# A minibinder for an Orenia glycosyl transferase

The target is a family 2 glycosyl transferase from Orenia, or possibly one domain of it. Its binding site combines helices and loops, with hydrophobic side chains lying among charged and polar ones.

Target sequence: MDYNVKISLIISVYKSMNFLDLVLQSVGLQSYNNFEVIIAEDNDSDKMKEFINEQRKKYNFSIQHVSHPDIGVRKCKILNDAIKISQGQFLVFIDGDCILHKNFLREYAKYQKLNYCLYGRRVMLDEDITNILLETKDISQLSLLKLFRTNSSHLEEGIYLPWFRLNLRAKNVAIKGCNFGISKEDMYKINGFDEDYKNLTIGEDDDIKWRLKEAGIKFKSLRNKAVQYHLFHKRKDRSDIYEENFKLYQKKKSKNQYFCDNGLVKQ

Starting binder sequence: GDDDDDEIAEMEQTLEDLENFYTDLMAFYHAHPNDPPRIRRRTRAGLRLLLGRIYTIRRALRNLGVVLPPFDPGEDVDKLDGD

Predicted structure:
């Protein structure tokens, strides 16, 4: 256990500065202080650069920014770019629409360990409470108690239970790309995210899970410890993209390519 | 040692937060008797979950020799099948 580990909090964003503003408010409230933030922008926007410069004035933590041209969704690539510039020993990945519990980073720091991938869950906020947060620009409006009267889901994931002996019966390992952490050293054992995956789905979670398992990395749930709240947004149908990525995933598994060619270090 | 004391203090703070939340959620349930049945069922499920967690923490703390203030959960959650 090492409560002094430096964490690189990598936040994946596309265009939504209003969501990121709320997320960074929650980062500013973290009880754990030994961290940097890296904004991994799957775009190259002057507006995002200006926004991040203003955010640097508000907060005491370091904010780095990586970006690339918007020539299609390339989340795995921009996440690898963030890993390459990271200065922390331990990496934590969230999406730019996930508001963090005040002890989120402390729980990752508390349980971080070589050869372990840690993962958590999220409360799914509904559209109405999300709009209230966006209009007020104030995350203090968020209350788990009030969510019981909303259409928000997975409210049990919002209960904070930080003690080390409580077993919460997590039967299946299910990594979410918006809430997991791993040492930088261990991420290099699989060569990071596989950049052959285009668009969203599989490459940022299912592919990582399989490849880490093949590399001998163990998994530990931080359910009810590393708590986060997912802001509502309308989802596009991704069934065609999923099917293409699933075929690629099956092909790579059949060849046992857990150390990918197109990753942190090009093969 | 100091690590054990820190963990006990964290458990005590968590217990206090859960007990306060349970009390607030129970009061919330009774303050809104005309909410849709889906919402009332979800709130009752939340109360059951919180109560289970509260008793689990209280048992663990008592096994560590911690003296705890009493907690009164009020009505039996399983009998809140209200209207």
């Amino acid at each position: 256990m090492d409560y002094n580990v430096k964490i690189s909090l990598i936040i994946s964003v596309y265009k939504s500065m209003n969501f990121l503003d709320l997320v960074l408010q929650s980062v500013g409230l973290q009880s754990y202080n030994n961290f940097e933030v890296i904004i991994a922008e799957d775009n190259d926007s002057d507006k995002m650069k200006e926004f991040i410069n203003e955010q640097r004035k508000k907060y005491n933590f370091s904010i780095q920014h990586v970006s690339h041209p918007d020539i299609g969704v390339r989340k795995c690539k921009i996440l690898n770019d963030a890993i390459k510039i990271s200065q922390g020993q331990f990496l934590v990945f969230i999406d730019g629409d996930c508001i963090l519990h005040k002890n989120f980073l402390r729980e990752y720091a508390k349980y971080q360990k070589l050869n372990y991938c840690l993962y958590g869950r999220r409360v799914m906020l509904d559209e109405d409470i999300t709009n209230i947060l966006l209009e007020t620009k104030d995350i203090s409006q968020l209350s788990l108690l009030k969510l019981f009267r909303t259409n928000s889901s997975h409210l049990e994931e919002g209960i904070y239970l930080p003690w080390f002996r409580l077993n919460l019966r997590a039967k299946n390992v299910a990594i979410k790309g918006c809430n997991f952490g791993i040492s930088k050293e261990d991420m290099y054992k699989i060569n990071g995210f596989d950049e052959d995956y285009k668009n969203l789905t599989i490459g940022e979670d299912d592919d990582i899970k399989w490849r880490l398992k093949e590399a001998g990395i163990k998994f530990k749930s931080l359910r009810n410890k590393a708590v986060q709240y997912h802001l509502f947004h309308k989802r596009k149908d991704r069934s065609d993209i999923y099917e293409e990525n699933f075929k690629l995933y099956q092909k790579k598994k059949s060849k046992n390519q857990y150390f990918c060619d197109n990753g942190l270090v090009k093969q | 040692g100091d690590d054990d004391d820190d963990e006990i203090a964290e458990m005590e703070q968590t217990l206090e937060d859960l007990e306060n939340f349970y009390t607030d959620l129970m009061a919330f349930y009774h303050a809104h008797p005309n909410d849709p049945p889906r919402i009332r069922r979800r709130t009752r499920a939340g109360l059951r979950l919180l109560l289970g967690r509260i008793y689990t923490i209280r048992r663990a703390l008592r096994n560590l020799g911690v003296v705890l203030p009493p907690f009164d959960p009020g009505e039996d959650v399983d009998k809140l099948d209200g209207d």

The site runs mainly from target Leu144 to Phe164, and the 83-residue binder meets it with two helices and their connecting loop. Each design is made from, and compared with, the best so far, called the incumbent. All structures and outcomes here are computed predictions about the interface, not measurements.

## Design 1

Problem. Would the L25D variant be predicted to bind better or worse than the starting design?

Solution. Far worse, by prediction. Binder Leu25, on helix 1, rests against target Leu145 and Phe148. The variant cannot be placed reliably, so its contacts are unknown, but burying a charged aspartate against these hydrophobic side chains is probably costly. The starting design remains the incumbent.

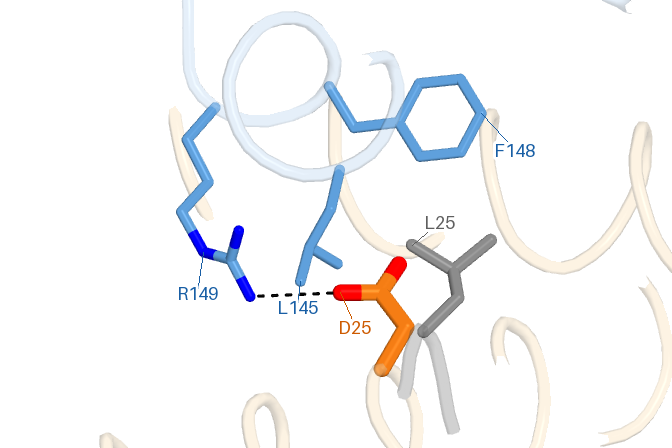
L25D is shown near target Leu145, Phe148 and Arg149, with the old side chain gray, the new one orange and target residues blue. Dashes in these pictures mark polar contacts in a single prediction; the text follows the consensus of the predictions, so the two can differ.

## Design 2

Problem. What does D24F do to the binder's predicted affinity?

Solution. It lowers predicted affinity sharply. Binder Asp24, on helix 1, only grazes target Leu145. A ring beside a leucine seems a reasonable match, yet no dependable arrangement of the complex emerges, and the original contact does not explain the loss. Asp24 stays.

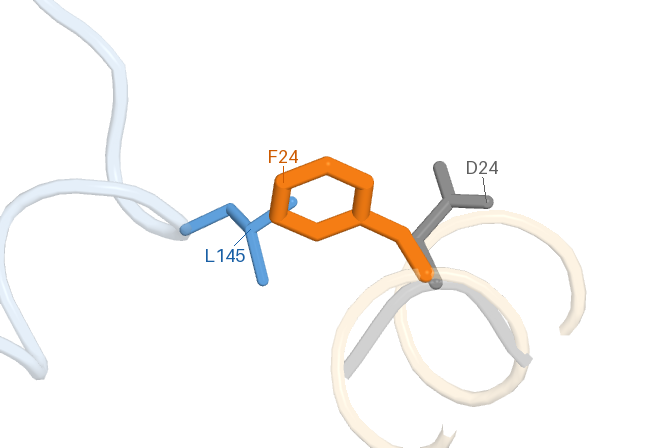
D24F is laid onto the earlier design's pose beside target Leu145.

## Design 3

Problem. Is D35G expected to make the binder stick better?

Solution. No, it makes predicted binding worse. Asp35, in the binder's loop, forms a salt bridge with target Arg149. The variant's placement is uncertain, but glycine cannot supply that charge and may also loosen the loop. The mutation is dropped.

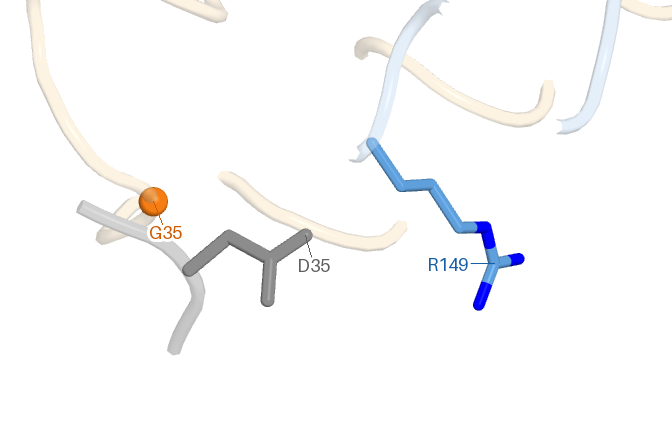
D35G is shown with target Arg149.

## Design 4

Problem. What is the predicted binding consequence of D24I/R42F?

Solution. Decline, and a large one. Binder Asp24 hardly reaches target Leu145, but Arg42 on helix 2 hydrogen-bonds to the target backbone at Phe148, Thr150 and Ser152 while lying against Phe148 and Leu155. Phenylalanine cannot donate those bonds. That is a plausible cause, although with two mutations and no trustworthy structure, neither can be singled out. Both are discarded.

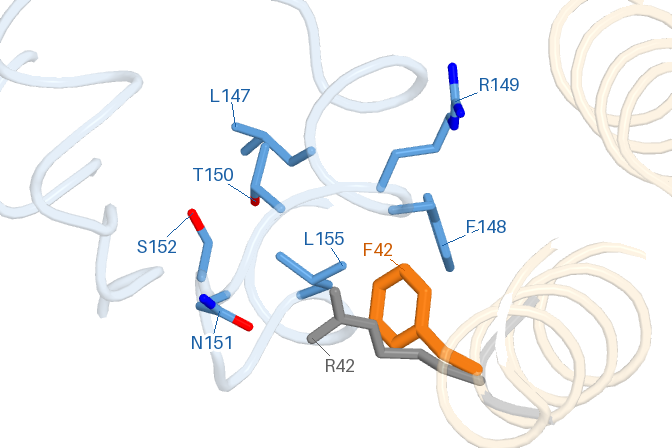
R42F is laid onto the earlier design's pose among target residues including Phe148, Thr150, Ser152 and Leu155.

## Design 5

Problem. How would M11W change the modelled interaction?

Solution. It is predicted to weaken it. Binder Met11, on helix 1, leans against target Trp163. The variant's contacts are unresolved, but a flexible methionine may fit around that ring more easily than a second rigid tryptophan can. Met11 is retained.

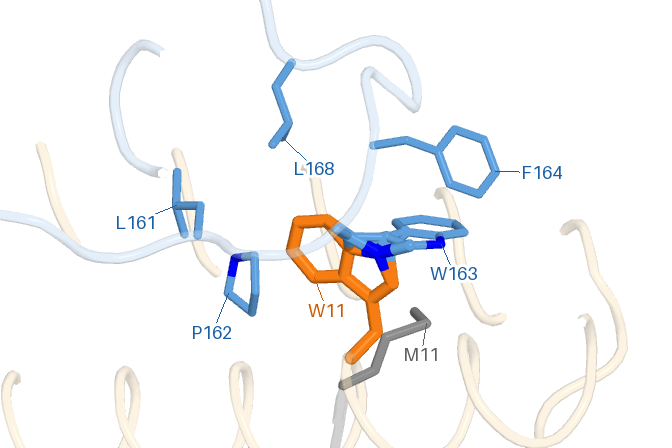
M11W is shown near target Leu161, Pro162, Trp163 and Phe164.

## Design 6

Problem. Would the L18F variant be expected to bind better or worse than the incumbent?

Solution. Worse, in the prediction. Binder Leu18, on helix 1, meets target Leu161. Phenylalanine is also hydrophobic, so size or shape is the likelier difficulty, though the complex is too uncertain to show a clash. Leu18 stays.

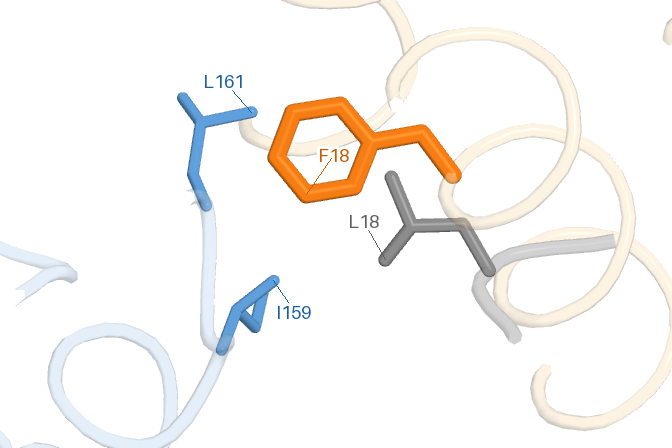
L18F is shown with target Ile159 and Leu161.

## Design 7

Problem. What does D35Y do to computed affinity?

Solution. It lowers computed affinity, and the incumbent stands. Tyrosine cannot reproduce the salt bridge from binder Asp35 to target Arg149, and its own position is unclear. Since both tiny glycine and bulky tyrosine fall short, the missing negative charge is the simplest shared explanation.

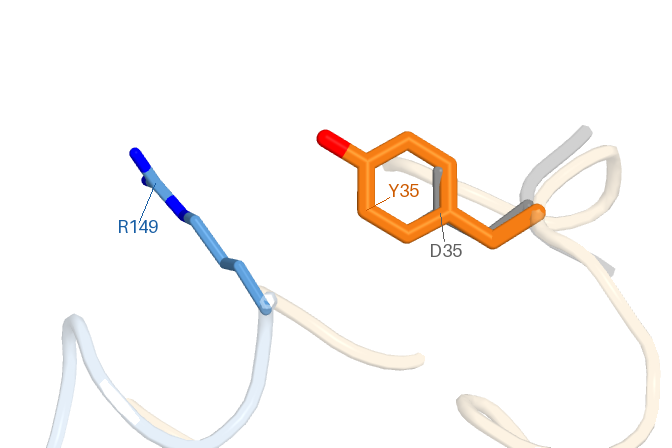
D35Y is shown with target Arg149.

## Design 8

Problem. Is T43I expected to make the binder stick better?

Solution. Yes, it improves predicted binding. Binder Thr43, on helix 2, only brushes target Phe148, whereas isoleucine settles against the ring. The larger, wholly nonpolar side chain probably covers it better, apparently outweighing the loss of binder Arg42's hydrogen bond to the Phe148 backbone. The T43I design becomes the incumbent.

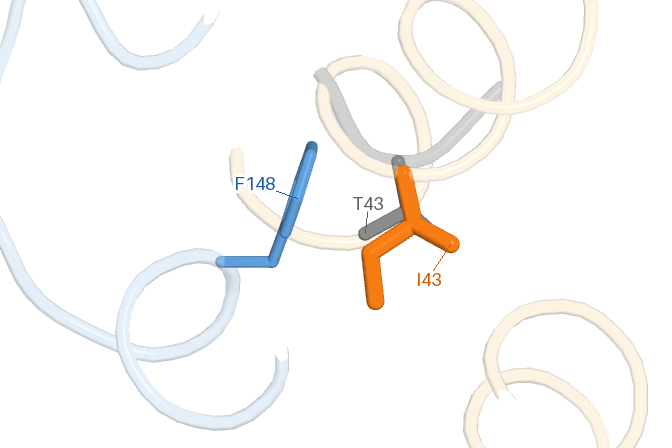
T43I is shown with target Phe148.

## Design 9

Problem. What is the predicted binding consequence of F28L?

Solution. Improvement. Leucine at this helix 1 position touches target Leu145 and Arg149, just as phenylalanine does, and binder Asp24 now also rests on Leu145. The smaller side chain may let the helix seat more snugly. F28L is carried forward with T43I.

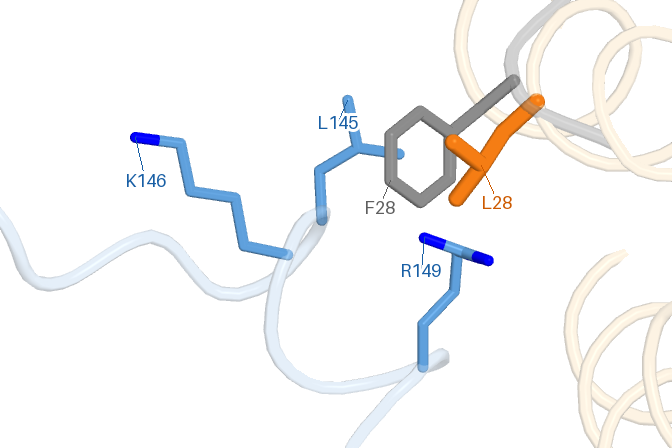
F28L is shown near target Leu145, Lys146 and Arg149.

## Design 10

Problem. How would D35P change the modelled interaction?

Solution. It is predicted to weaken it greatly. The salt bridge to target Arg149 disappears, and proline finds no lasting partner. Binder His32 also loses its hydrogen bond and packing with Arg149, while binder Leu28 parts from target Leu145. Beyond removing the charge, proline's constrained backbone may reshape the loop and displace its neighbours. Asp35 is kept.

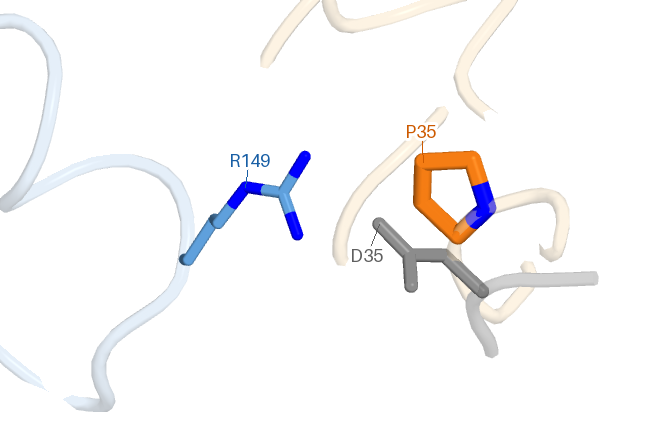
D35P is shown with target Arg149.

## Design 11

Problem. Would the E10L/G46M variant be predicted to bind better or worse than the incumbent?

Solution. Better, by prediction. On helix 1, binder Glu10 touches target Pro162 and forms salt bridges with Arg106 and Lys110, but sits near the like-charged Glu107. Leucine trades those charge interactions for nonpolar contact with target Pro162 and Trp163.

On helix 2, binder Gly46 scarcely reaches target Phe148, while methionine spans Phe148, Glu156 and Ile159. It probably fills a gap, and it also favors a helix more than glycine does. Either mutation, or both, could account for the gain. Both join the incumbent.

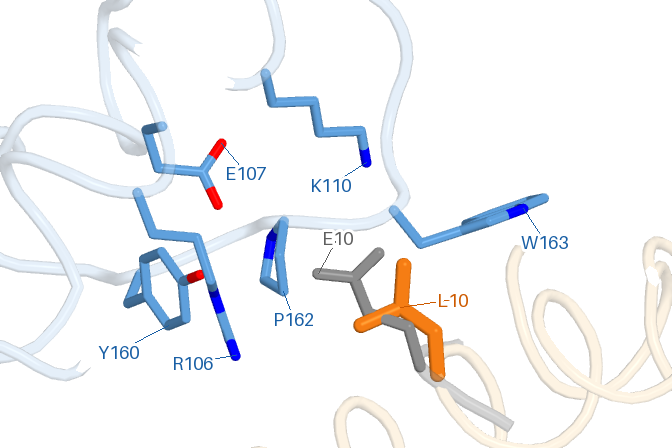
E10L is shown near target Arg106, Glu107, Lys110, Pro162 and Trp163.

## Design 12

Problem. What does I39T do to predicted affinity?

Solution. Nothing meaningful; predicted affinity holds steady. Binder Ile39, on helix 2, lies along target Arg149. Threonine only skims Phe148 and Arg149, and binder Arg38 loses its hydrogen bond to target Asn151. Neither that bond nor the isoleucine's packing seems essential. The incumbent keeps Ile39.

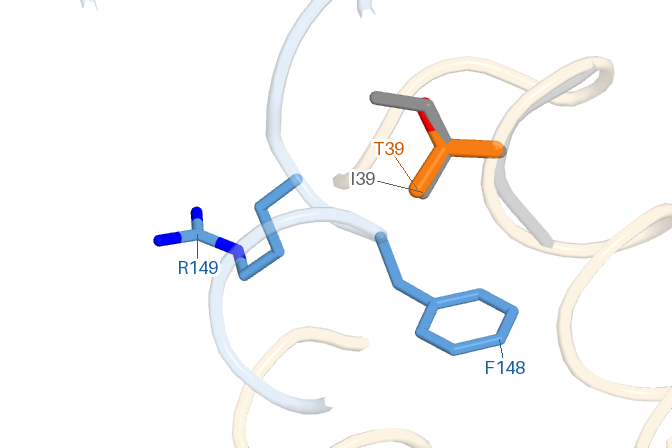
I39T is shown with target Phe148 and Arg149.

## Design 13

Problem. Is L28H/H32T expected to make the binder stick better?

Solution. No, it makes predicted binding far worse. Binder His28 keeps leucine's contacts with target Leu145 and Arg149 and adds a hydrogen bond to Arg149. In the loop, however, Thr32 loses histidine's bond and nearly all contact with that arginine. Binder Met46 gains target Leu155, while binder Asp24 and Ile57 leave target Leu145 and Phe164, respectively. A polar ring beside Leu145, reduced cover for Arg149, or both may be responsible. Neither mutation is kept.

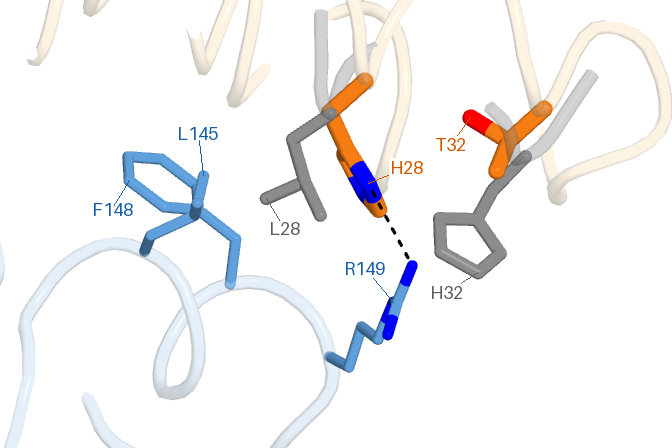
L28H/H32T is shown near target Leu145, Phe148 and Arg149.

## Design 14

Problem. What is the predicted binding consequence of I39E?

Solution. Decline. Despite its complementary charge, glutamate gives up isoleucine's contact with target Arg149 and forms no stable replacement. Binder Leu28 separates from target Leu145, and binder Arg42 from target Leu155. Binder Arg38's bond to target Asn151 also goes, but I39T loses that without penalty, so the added charge or the wider loosening is the likelier cause. Ile39 stays.

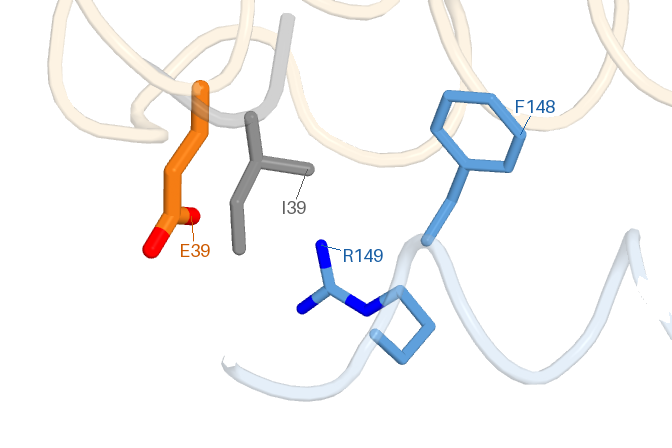
I39E is shown with target Phe148 and Arg149.

## Design 15

Problem. How would I39W change the modelled interaction?

Solution. It likely wouldn't change its predicted strength. Tryptophan keeps contact with target Arg149, reaches Thr150, and hydrogen-bonds to the Thr150 backbone and to Asn151. Meanwhile, binder Thr14, Leu49 and Arg53 lose touch with target Pro162, Ile159 and Leu161, respectively. Local gains appear to be offset by distant losses, and the incumbent stands.

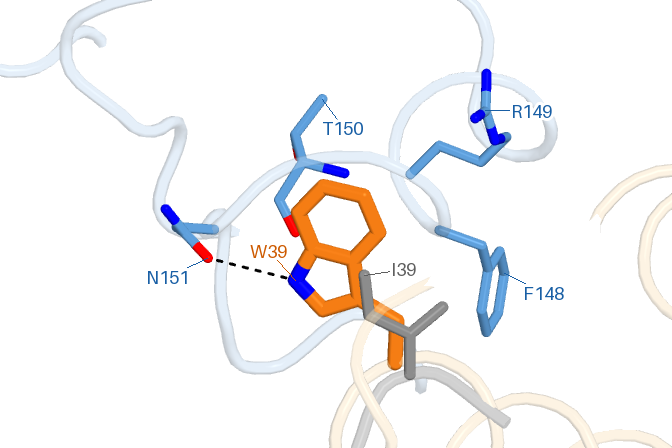
I39W is shown near target Phe148, Arg149, Thr150 and Asn151.

## Design 16

Problem. Would the E7F variant be expected to bind better or worse than the incumbent?

Solution. Worse, as modelled. In the incumbent, Glu7 on helix 1 both touches and hydrogen-bonds to target Trp163. Phenylalanine meets Trp163 and Phe164 but cannot keep the bond. Binder Thr14 gains contact with Trp163 as Leu10 loses it, and binder Arg53 and Thr56 both lose Phe164. The new ring may disturb existing packing more than it adds. Glu7 is retained.

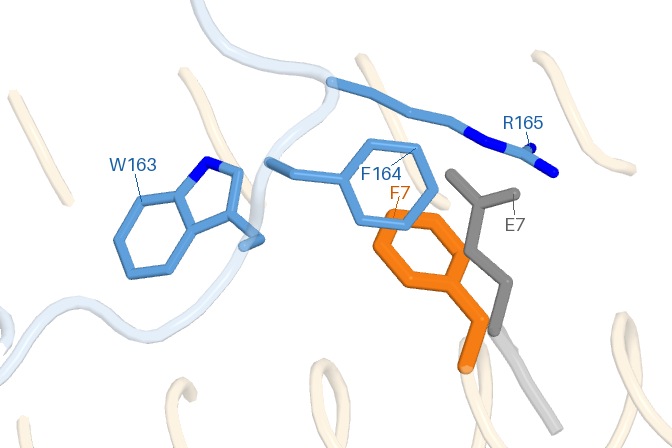
E7F is shown near target Trp163, Phe164 and Arg165.

## Design 17

Problem. What does H32Y do to computed affinity?

Solution. Nothing meaningful; computed affinity stays about level. Tyrosine in the binder's loop still lies against target Arg149 but lacks histidine's hydrogen bond, and binder Leu28 loses contact with target Leu145. An aromatic ring against the arginine may matter more than that particular bond. The incumbent keeps His32.

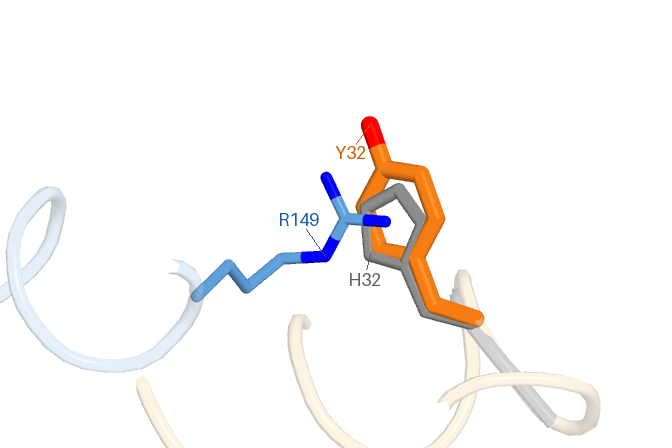
H32Y is shown with target Arg149.

## The overall design and its interface

The best design is Design 11, which carries E10L/F28L/T43I/G46M and is predicted to bind far better than the start.

Final binder sequence: GDDDDDEIALMEQTLEDLENFYTDLMALYHAHPNDPPRIRRRIRAMLRLLLGRIYTIRRALRNLGVVLPPFDPGEDVDKLDGD

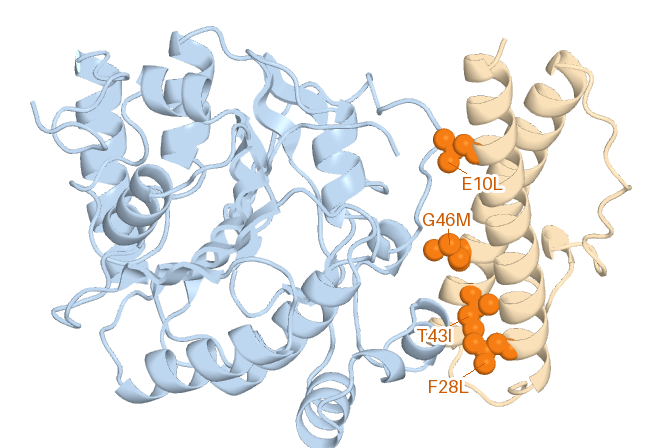
The final complex shows the target in pale blue, the binder in pale orange and the E10L/F28L/T43I/G46M side chains as orange spheres.

The predictions favor well-fitted nonpolar cover for two target patches. Around target Leu145 and Phe148, binder Phe21, Leu25, Leu28 and Ile43 provide it, with leucine preferred to phenylalanine at 28 and isoleucine to threonine at 43. From target Ile159 to Phe164, binder Met11 and Leu18 are preferred to larger aromatics, and hydrogen-bonding Glu7 to phenylalanine. Binder Leu10 and Met46, favored as a pair, extend the cover.

Around target Arg149, the predictions favor a negative charge at binder position 35 and accept either histidine or tyrosine at 32. Binder Arg42 bonds to the nearby target backbone and seems worth keeping, although it is never changed alone. Binder position 39 accepts isoleucine, threonine or tryptophan.

On the binder, the predictions argue against aspartate at 25, glutamate at 39, extra aromatic bulk at 7, 11, 18 or 24, the L28H/H32T pair, and replacing Asp35, especially with proline.